The target is a DUF3343 domain-containing protein from a Spirochaetota bacterium.

Target sequence: MNYYLLLLPSVHDVMKAEKILLNAGVNLNVIATPREISHNCGVVIRFESSNLHKLLALLEELPVEKKVFKKVDDNVYVEVIQE

Starting nanobody, numbered sequentially along the chain: QVQLQESGGGLVQAGGSLRLSCAASGSNFRILSMGWYRQAPGKEREFVAGIESDGSTDYADSVKGRFTISRDNAKNTVYLQMNSLKPEDTAVYYCAVLALRPPSSGGRLLKAYRYWGQGTQVTVSS

This is the structural model for those sequences.
Amino acid sequence: MNYYLLLLPSVHDVMKAEKILLNAGVNLNVIATPREISHNCGVVIRFESSNLHKLLALLEELPVEKKVFKKVDDNVYVEVIQE
Amino acid sequence: QVQLQESGGGLVQAGGSLRLSCAASGSNFRILSMGWYRQAPGKEREFVAGIESDGSTDYADSVKGRFTISRDNAKNTVYLQMNSLKPEDTAVYYCAVLALRPPSSGGRLLKAYRYWGQGTQVTVSS
């Protein structure tokens, strides 16, 4: 199972996103933001990579900055650019 | 930049098989994952199958046991073997590639970009 991490600007945004995603049946976990990711928010949403399209569509009603990261190696994350 | 070339779609009777191919070409990239999505008329694009650079695979529940994803790393090509096709599998199938770009000269930050093929129609008649 391959996962992405969704980084949002604040804990309030994480809680709003969590509610939207759970109501739509998207499996997720809220976890501590890995130290390897530069961030202002200490928690991220971990979700299955297969749900990326669905997740982004659902969160259009939450108009905040969204960054998605993928773990490449044990200590390396890369940002997946949303264009 | 990465260019994707898909092939293998077409019309097939229920119970039949098709094999899709998608070749990634270009320069200055490293592929992290390759996969297939599909979109039926009036529906959202949905994940079908994916394969990571280490060979690990993932499948949508609706296709497990019927579809097999594979890749040829030397050719940067992903394949989708679709067996026991059903009318419900009718859709435009899109190749998707997640590719890592080189870091900037000033840092270690790596960025991954998603590239899409133009899609290939698969039609399964009853």

All structures here are computed, and each change in binding is a model's prediction of how good the interface is, not a measurement.

Step 1 is E52L in the nanobody's CDR2, and computed binding drops sharply. In the starting design, E52 forms a salt bridge with target K70 and rests against target N2. Leucine has no charge to offer the lysine, which probably explains the loss, though the model cannot place the variant reliably enough to show its contacts. The starting design remains the current lead.

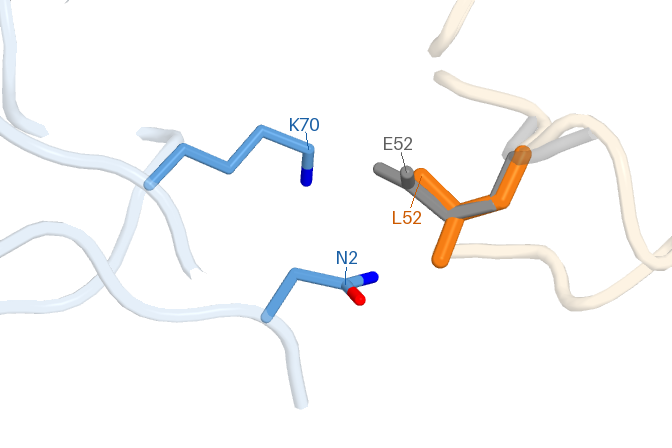
E52L laid onto the earlier pose, with the old side chain in gray, the new one in orange and target N2 and K70 in blue. These views use one predicted model apiece and draw its polar contacts as dashes; the text goes by what most predictions agree on, which may be fewer bonds.

Step 2 tries E52N, which is expected to hurt. Asparagine can hydrogen bond, but it is neutral and shorter than glutamate, so it cannot reproduce the salt bridge to target K70. The pose is again uncertain, and the edit is dropped. Polarity alone does not seem to be enough here.

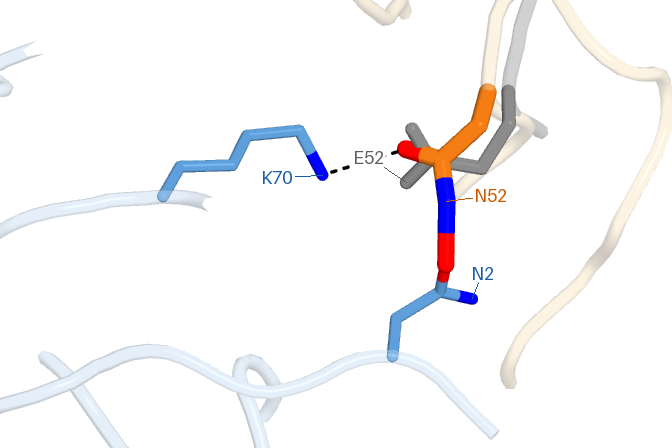
E52N with target N2 and K70.

Step 3, L110Q in CDR3, leaves the prediction about level. L110 lies against target V78 and makes a backbone hydrogen bond with target E79, while glutamine only grazes those residues. The contacts don't explain why loosening them costs so little. With nothing gained, the current lead keeps leucine.

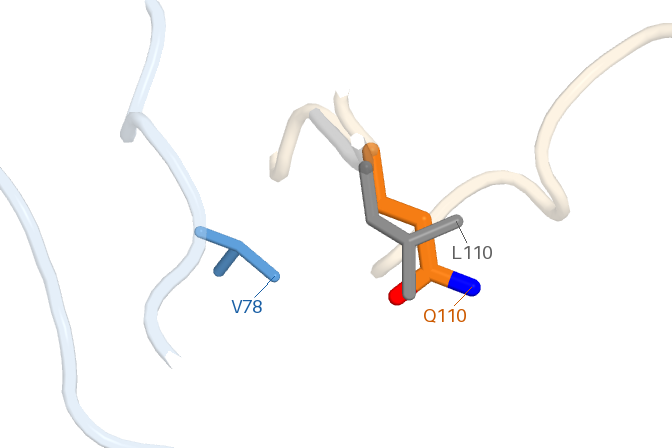
L110Q with target V78.

Step 4 is E52Q, and it comes out far behind in the prediction, with no dependable pose. This is an informative comparison, because glutamine keeps nearly the size and shape of glutamate while removing its charge. Taken with the leucine and asparagine results, it suggests that the negative charge facing target K70 is what matters. E52 stays.

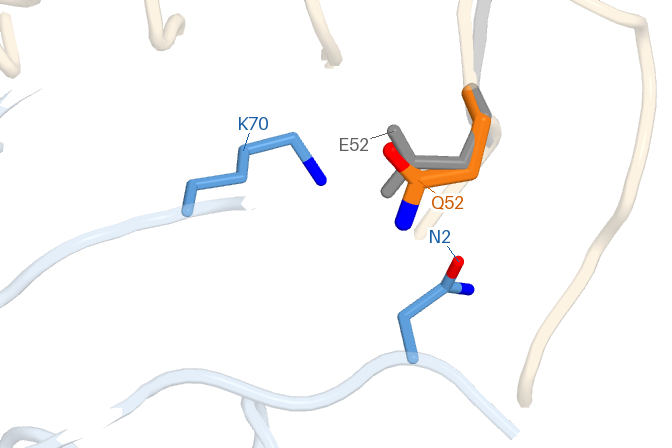
E52Q laid onto the earlier pose, with target N2 and K70.

Step 5 makes A112Y in CDR3, which is strongly disfavored by the calculation. A112 sits against target V80, and its backbone hydrogen bonds to the backbone of target E79 and I81, like one strand pairing with another. Such pairing holds the chains close together, and a tyrosine ring may simply not fit. The variant's placement is too uncertain to confirm a clash, and alanine stays.

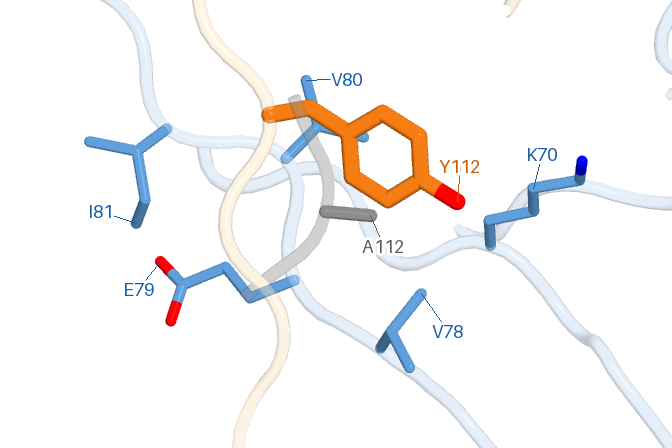
A112Y with target K70, V78, E79, V80 and I81.

In step 6, L98Y in CDR3, computed binding goes down. L98 touches target K70 and V80, a setting that suits a moderately sized nonpolar side chain. Tyrosine adds a rigid ring and a hydroxyl, either of which could be awkward there, but no trustworthy pose emerges to tell them apart. The edit is set aside.

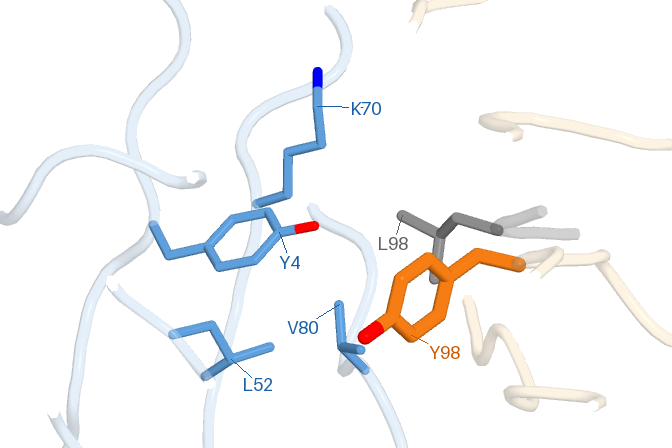
L98Y with target Y4, L52, K70 and V80.

Step 7 changes CDR3 with K111I and comes out behind in the prediction. K111 leans on target I81, so a hydrophobic replacement might look reasonable. Isoleucine, however, is shorter, branches close to the backbone and removes a charge. The model leaves the binding mode unresolved, so the cause is unclear, and lysine is kept.

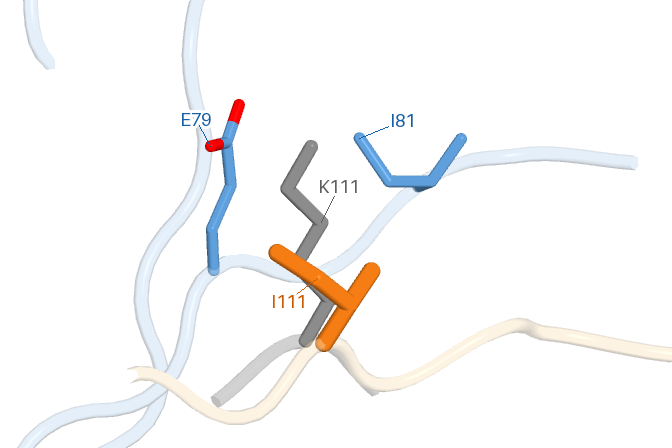
K111I with target E79 and I81.

Step 8 combines R30V in CDR1 with K111R and A112I in CDR3, and the set is expected to hurt a great deal. R30 has no consistent contact with the target, whereas K111 touches target I81 and A112 pairs with the target's strand. Extra bulk at 112 is a plausible culprit after step 5, but with simultaneous edits and an unreliable pose it cannot be singled out. None is carried forward.

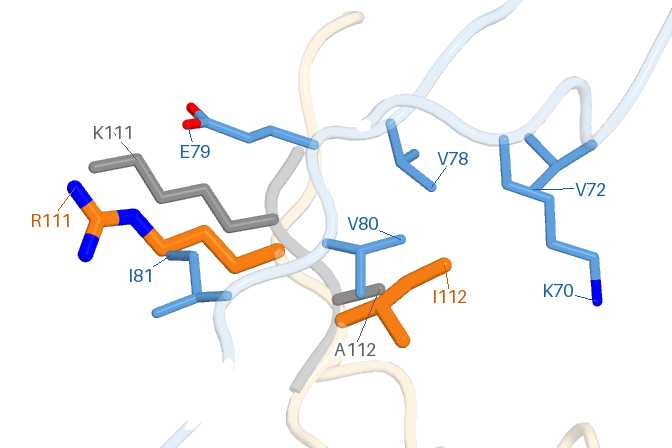
A112I and K111R with target K70, V72 and V78 through I81.

Step 9 is L100Y in CDR3, and computed binding goes up sharply. Leucine touches only target V78, while tyrosine covers both V72 and V78. A broad ring suits a patch of small hydrophobic side chains, and fuller coverage of these valines is a likely source of the gain.

The rest of the interface shifts too. Nanobody E52 gains a hydrogen bond and side-chain contact with target Y4. Framework F47 moves from target S50 to H53, which framework R45 no longer touches. This variant becomes the current lead.

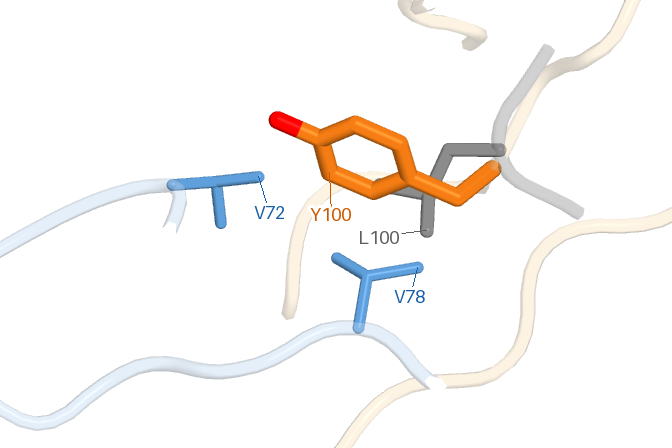
L100Y with target V72 and V78.

Step 10 brings D54N in CDR2 together with L109N and Y113R in CDR3, and the calculation strongly disfavors the result. In the current lead, D54 touches target N2, L109 lies against target F69 and Y77, and Y113 meets target I81. The edits remove a negative charge and put polar groups at hydrophobic contacts. Any of that could be costly, and the model finds no convincing pose, so the set is discarded.

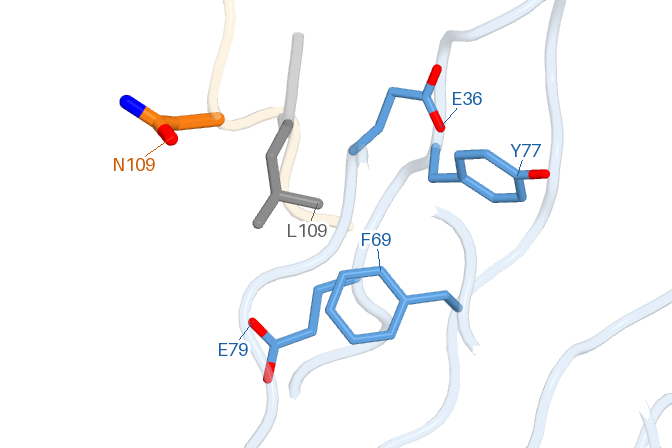
L109N with target E36, F69, Y77 and E79.

Step 11 makes L98F, R108Y and A112S, all in CDR3, and comes out far behind in the prediction. F98 still touches target V80. Y108 keeps the backbone hydrogen bond to target Y77 and adds contact with target E36, and nanobody D58 picks up a hydrogen bond to target H53.

S112 keeps the backbone pairing with target E79 and adds a side-chain hydrogen bond to that backbone, but the pairing with target I81 is gone. A frayed strand pairing could outweigh the new contacts, although no single edit is isolated. The current lead is unchanged.

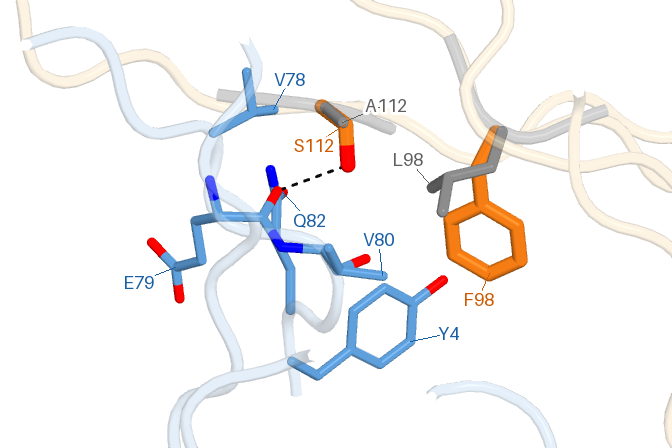
A112S and L98F with target Y4, V78, E79, V80 and Q82.

Step 12 combines E52M and D58E in CDR2 with Y113F in CDR3, and computed binding falls steeply. In the current lead, E52 hydrogen bonds to target Y4, touches target S49 and holds the salt bridge with target K70. Nanobody D58 touches target S50, and Y113 touches target I81. The variant has no reliable pose, but losing the charge at 52 could be enough, judging from the earlier single edits. The set is dropped, and it says little about its other edits.

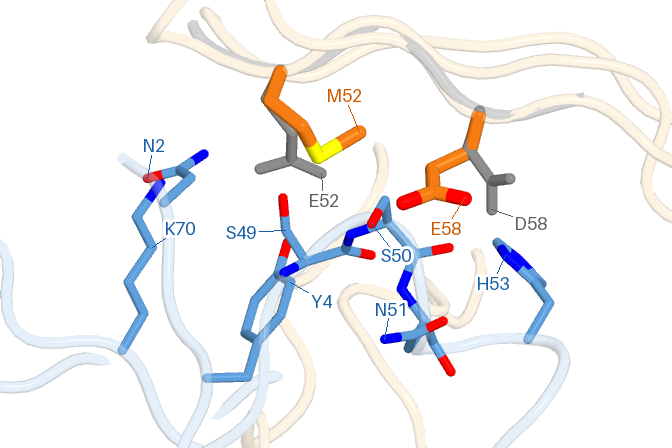
E52M and D58E laid onto the earlier pose, with target N2, Y4, S49, S50, N51, H53 and K70.

Step 13, L109F in CDR3, is expected to hurt badly. Leucine sits against the rings of target F69 and Y77, while phenylalanine makes only glancing contact with them. The larger side chain thus gives less contact, perhaps because a flat, rigid ring cannot settle where leucine does. L109 stays.

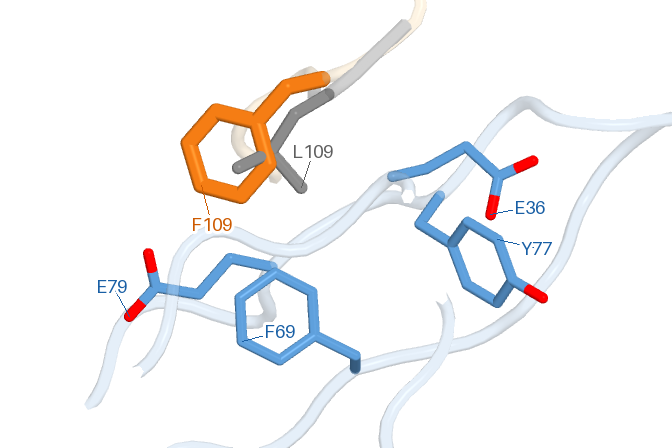
L109F with target E36, F69, Y77 and E79.

Step 14 is A112H, which is heavily disfavored by the calculation. Alanine's backbone bonds to target E79 and I81 give way to a pose the model cannot pin down. As with tyrosine, the likely problem is a ring forced into a close strand pairing, so alanine is retained.

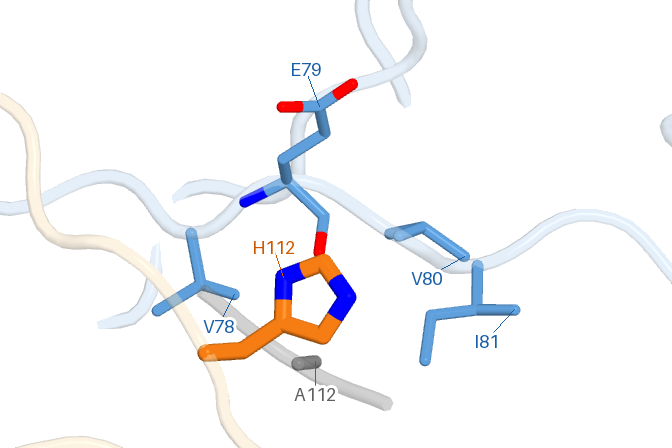
A112H with target V78, E79, V80 and I81.

Step 15 tries D58E alone in CDR2, and it comes out ahead in the prediction. Aspartate touches only target S50. Glutamate, one methylene longer, lies along target S50 through H53 and hydrogen bonds to the backbone of target L52, H53 and K54, as well as to the H53 side chain. Framework Y37 also gains contact with that histidine.

Those target residues begin a helix, where backbone NH groups lack their usual partners and welcome a carboxylate. The extra reach appears to let glutamate cap the helix. This becomes the current lead, and it suggests that the companion edits masked a useful change in step 12.

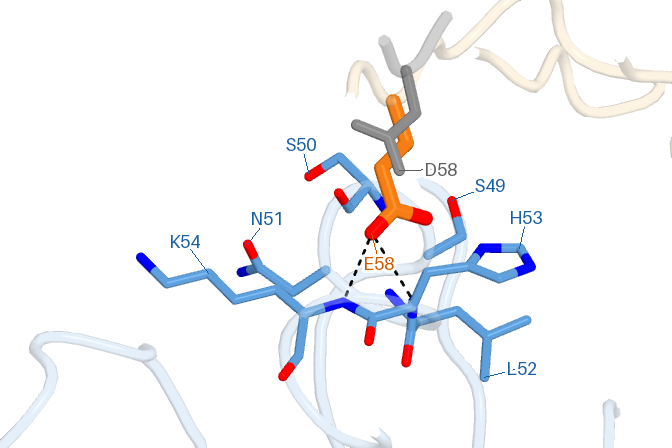
D58E with target S49 through K54.

Step 16 is S53D in CDR2, and computed binding is essentially unchanged. Serine only brushes target K70, whereas aspartate forms a salt bridge with it and a hydrogen bond with target N2. Nanobody D54 also gains a bond to the N2 backbone. The new contacts bring no clear benefit, possibly because E52 already pairs with that lysine, and the edit is not kept at this step.

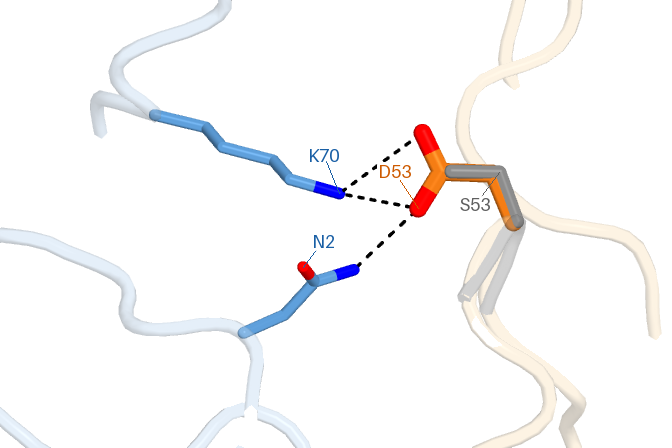
S53D with target N2 and K70.

Step 17 makes D54E and E58K in CDR2 along with L98I in CDR3, and it is expected to hurt severely. K58 still touches target S50 and N51, but it loses the helix-capping bonds and brings a positive charge near target K54. E54 keeps its bond to target N2 and reaches target S49 and K70, while nanobody E52 loses its K70 salt bridge and its packing against target Y4.

I98 adds contact with target L52 alongside V80, and nanobody S33 bonds to target H53. The lost cap and displaced salt bridge probably outweigh these additions, though the blame cannot be divided among the edits. The current lead stands.

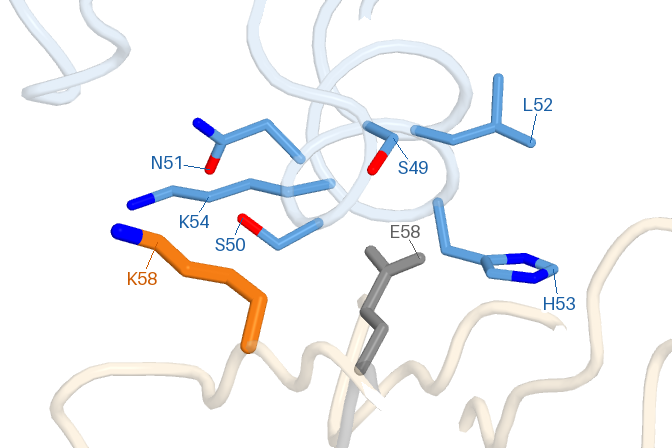
E58K with target S49 through K54.

Step 18 combines L32V in CDR1 with G50D and S53D in CDR2, and is favored by the calculation. Nanobody L32 touches target V78 in the current lead, while the smaller valine touches target K70 instead. Nanobody G50 has no steady contact, and D50 only skims target H53. D53 again forms a salt bridge with target K70. Elsewhere, nanobody A112 gains contact with target V78, and Y37 loses its packing against target H53.

S53D made no clear difference alone, so the gain presumably involves the other edits or their combination, but the contacts don't settle which. All three enter the current lead.

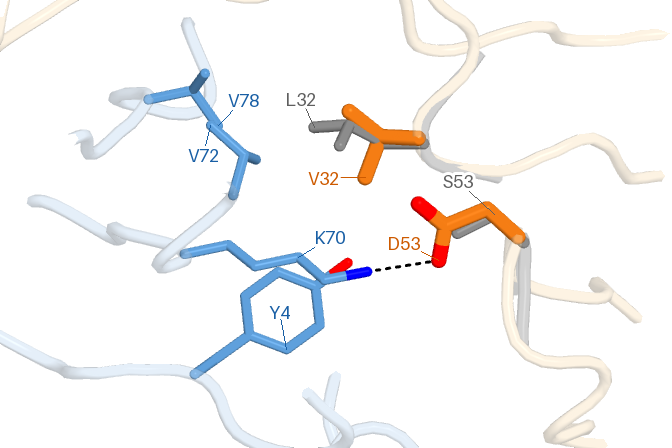
L32V and S53D with target Y4, K70, V72 and V78.

Step 19, R108M in CDR3, makes no clear difference to computed binding. Methionine keeps both the contact with target E36 and the backbone hydrogen bond to target Y77. That suggests the position contributes through its backbone and general shape more than through its charge. Arginine stays.

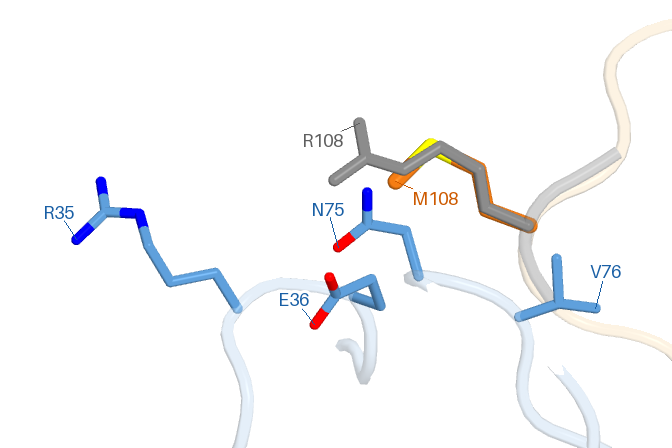
R108M with target R35, E36, N75 and V76.

The best design overall is the one from step 18, carrying L32V, G50D, S53D, D58E and L100Y. It comes out far ahead of the start in the prediction, and the model is confident in its interface.

Final nanobody: QVQLQESGGGLVQAGGSLRLSCAASGSNFRIVSMGWYRQAPGKEREFVADIEDDGSTEYADSVKGRFTISRDNAKNTVYLQMNSLKPEDTAVYYCAVLAYRPPSSGGRLLKAYRYWGQGTQVTVSS

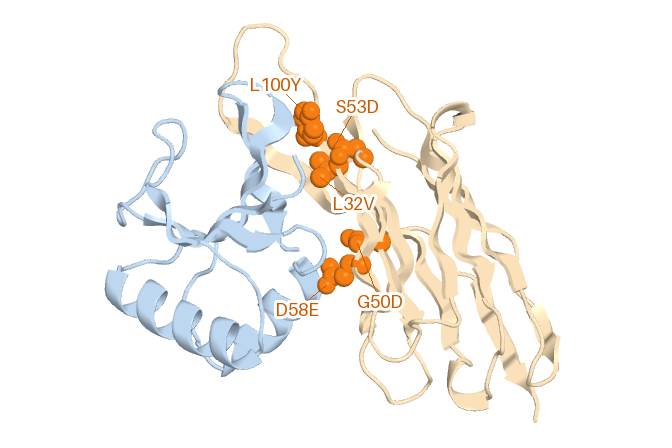
The final complex, with the target in pale blue, the nanobody in pale orange and the side chains that differ from the start as orange spheres.

For this target, the predictions favor a CDR3 that runs along the edge of its sheet, with the backbone of nanobody R108, L110 and A112 bonding to target Y77, E79 and I81. Position 112 does best as alanine, and rings there are strongly disfavored. Around that pairing, the favored side chains are tyrosine at 100 over target V72 and V78, leucine at 98 against target V80, and leucine at 109 against target F69 and Y77. K111 and Y113 flank target I81 and are best left alone on this evidence. Positions 108 and 110 each tolerate the one substitution tried.

In CDR2, the predictions favor well-placed acids. Glutamate at nanobody 52 pairs with target K70 and bonds to target Y4 and S49, while glutamate at 58 has the reach to cap the helix at target L52 through K54. The further acids at nanobody 50 and 53, like valine at 32, are supported only as a group. The changes to avoid are neutralizing 52, putting a positive charge at 58, and placing rings at 98, 109 or 112. The one position where an added ring is predicted to help is 100, over the target's valines.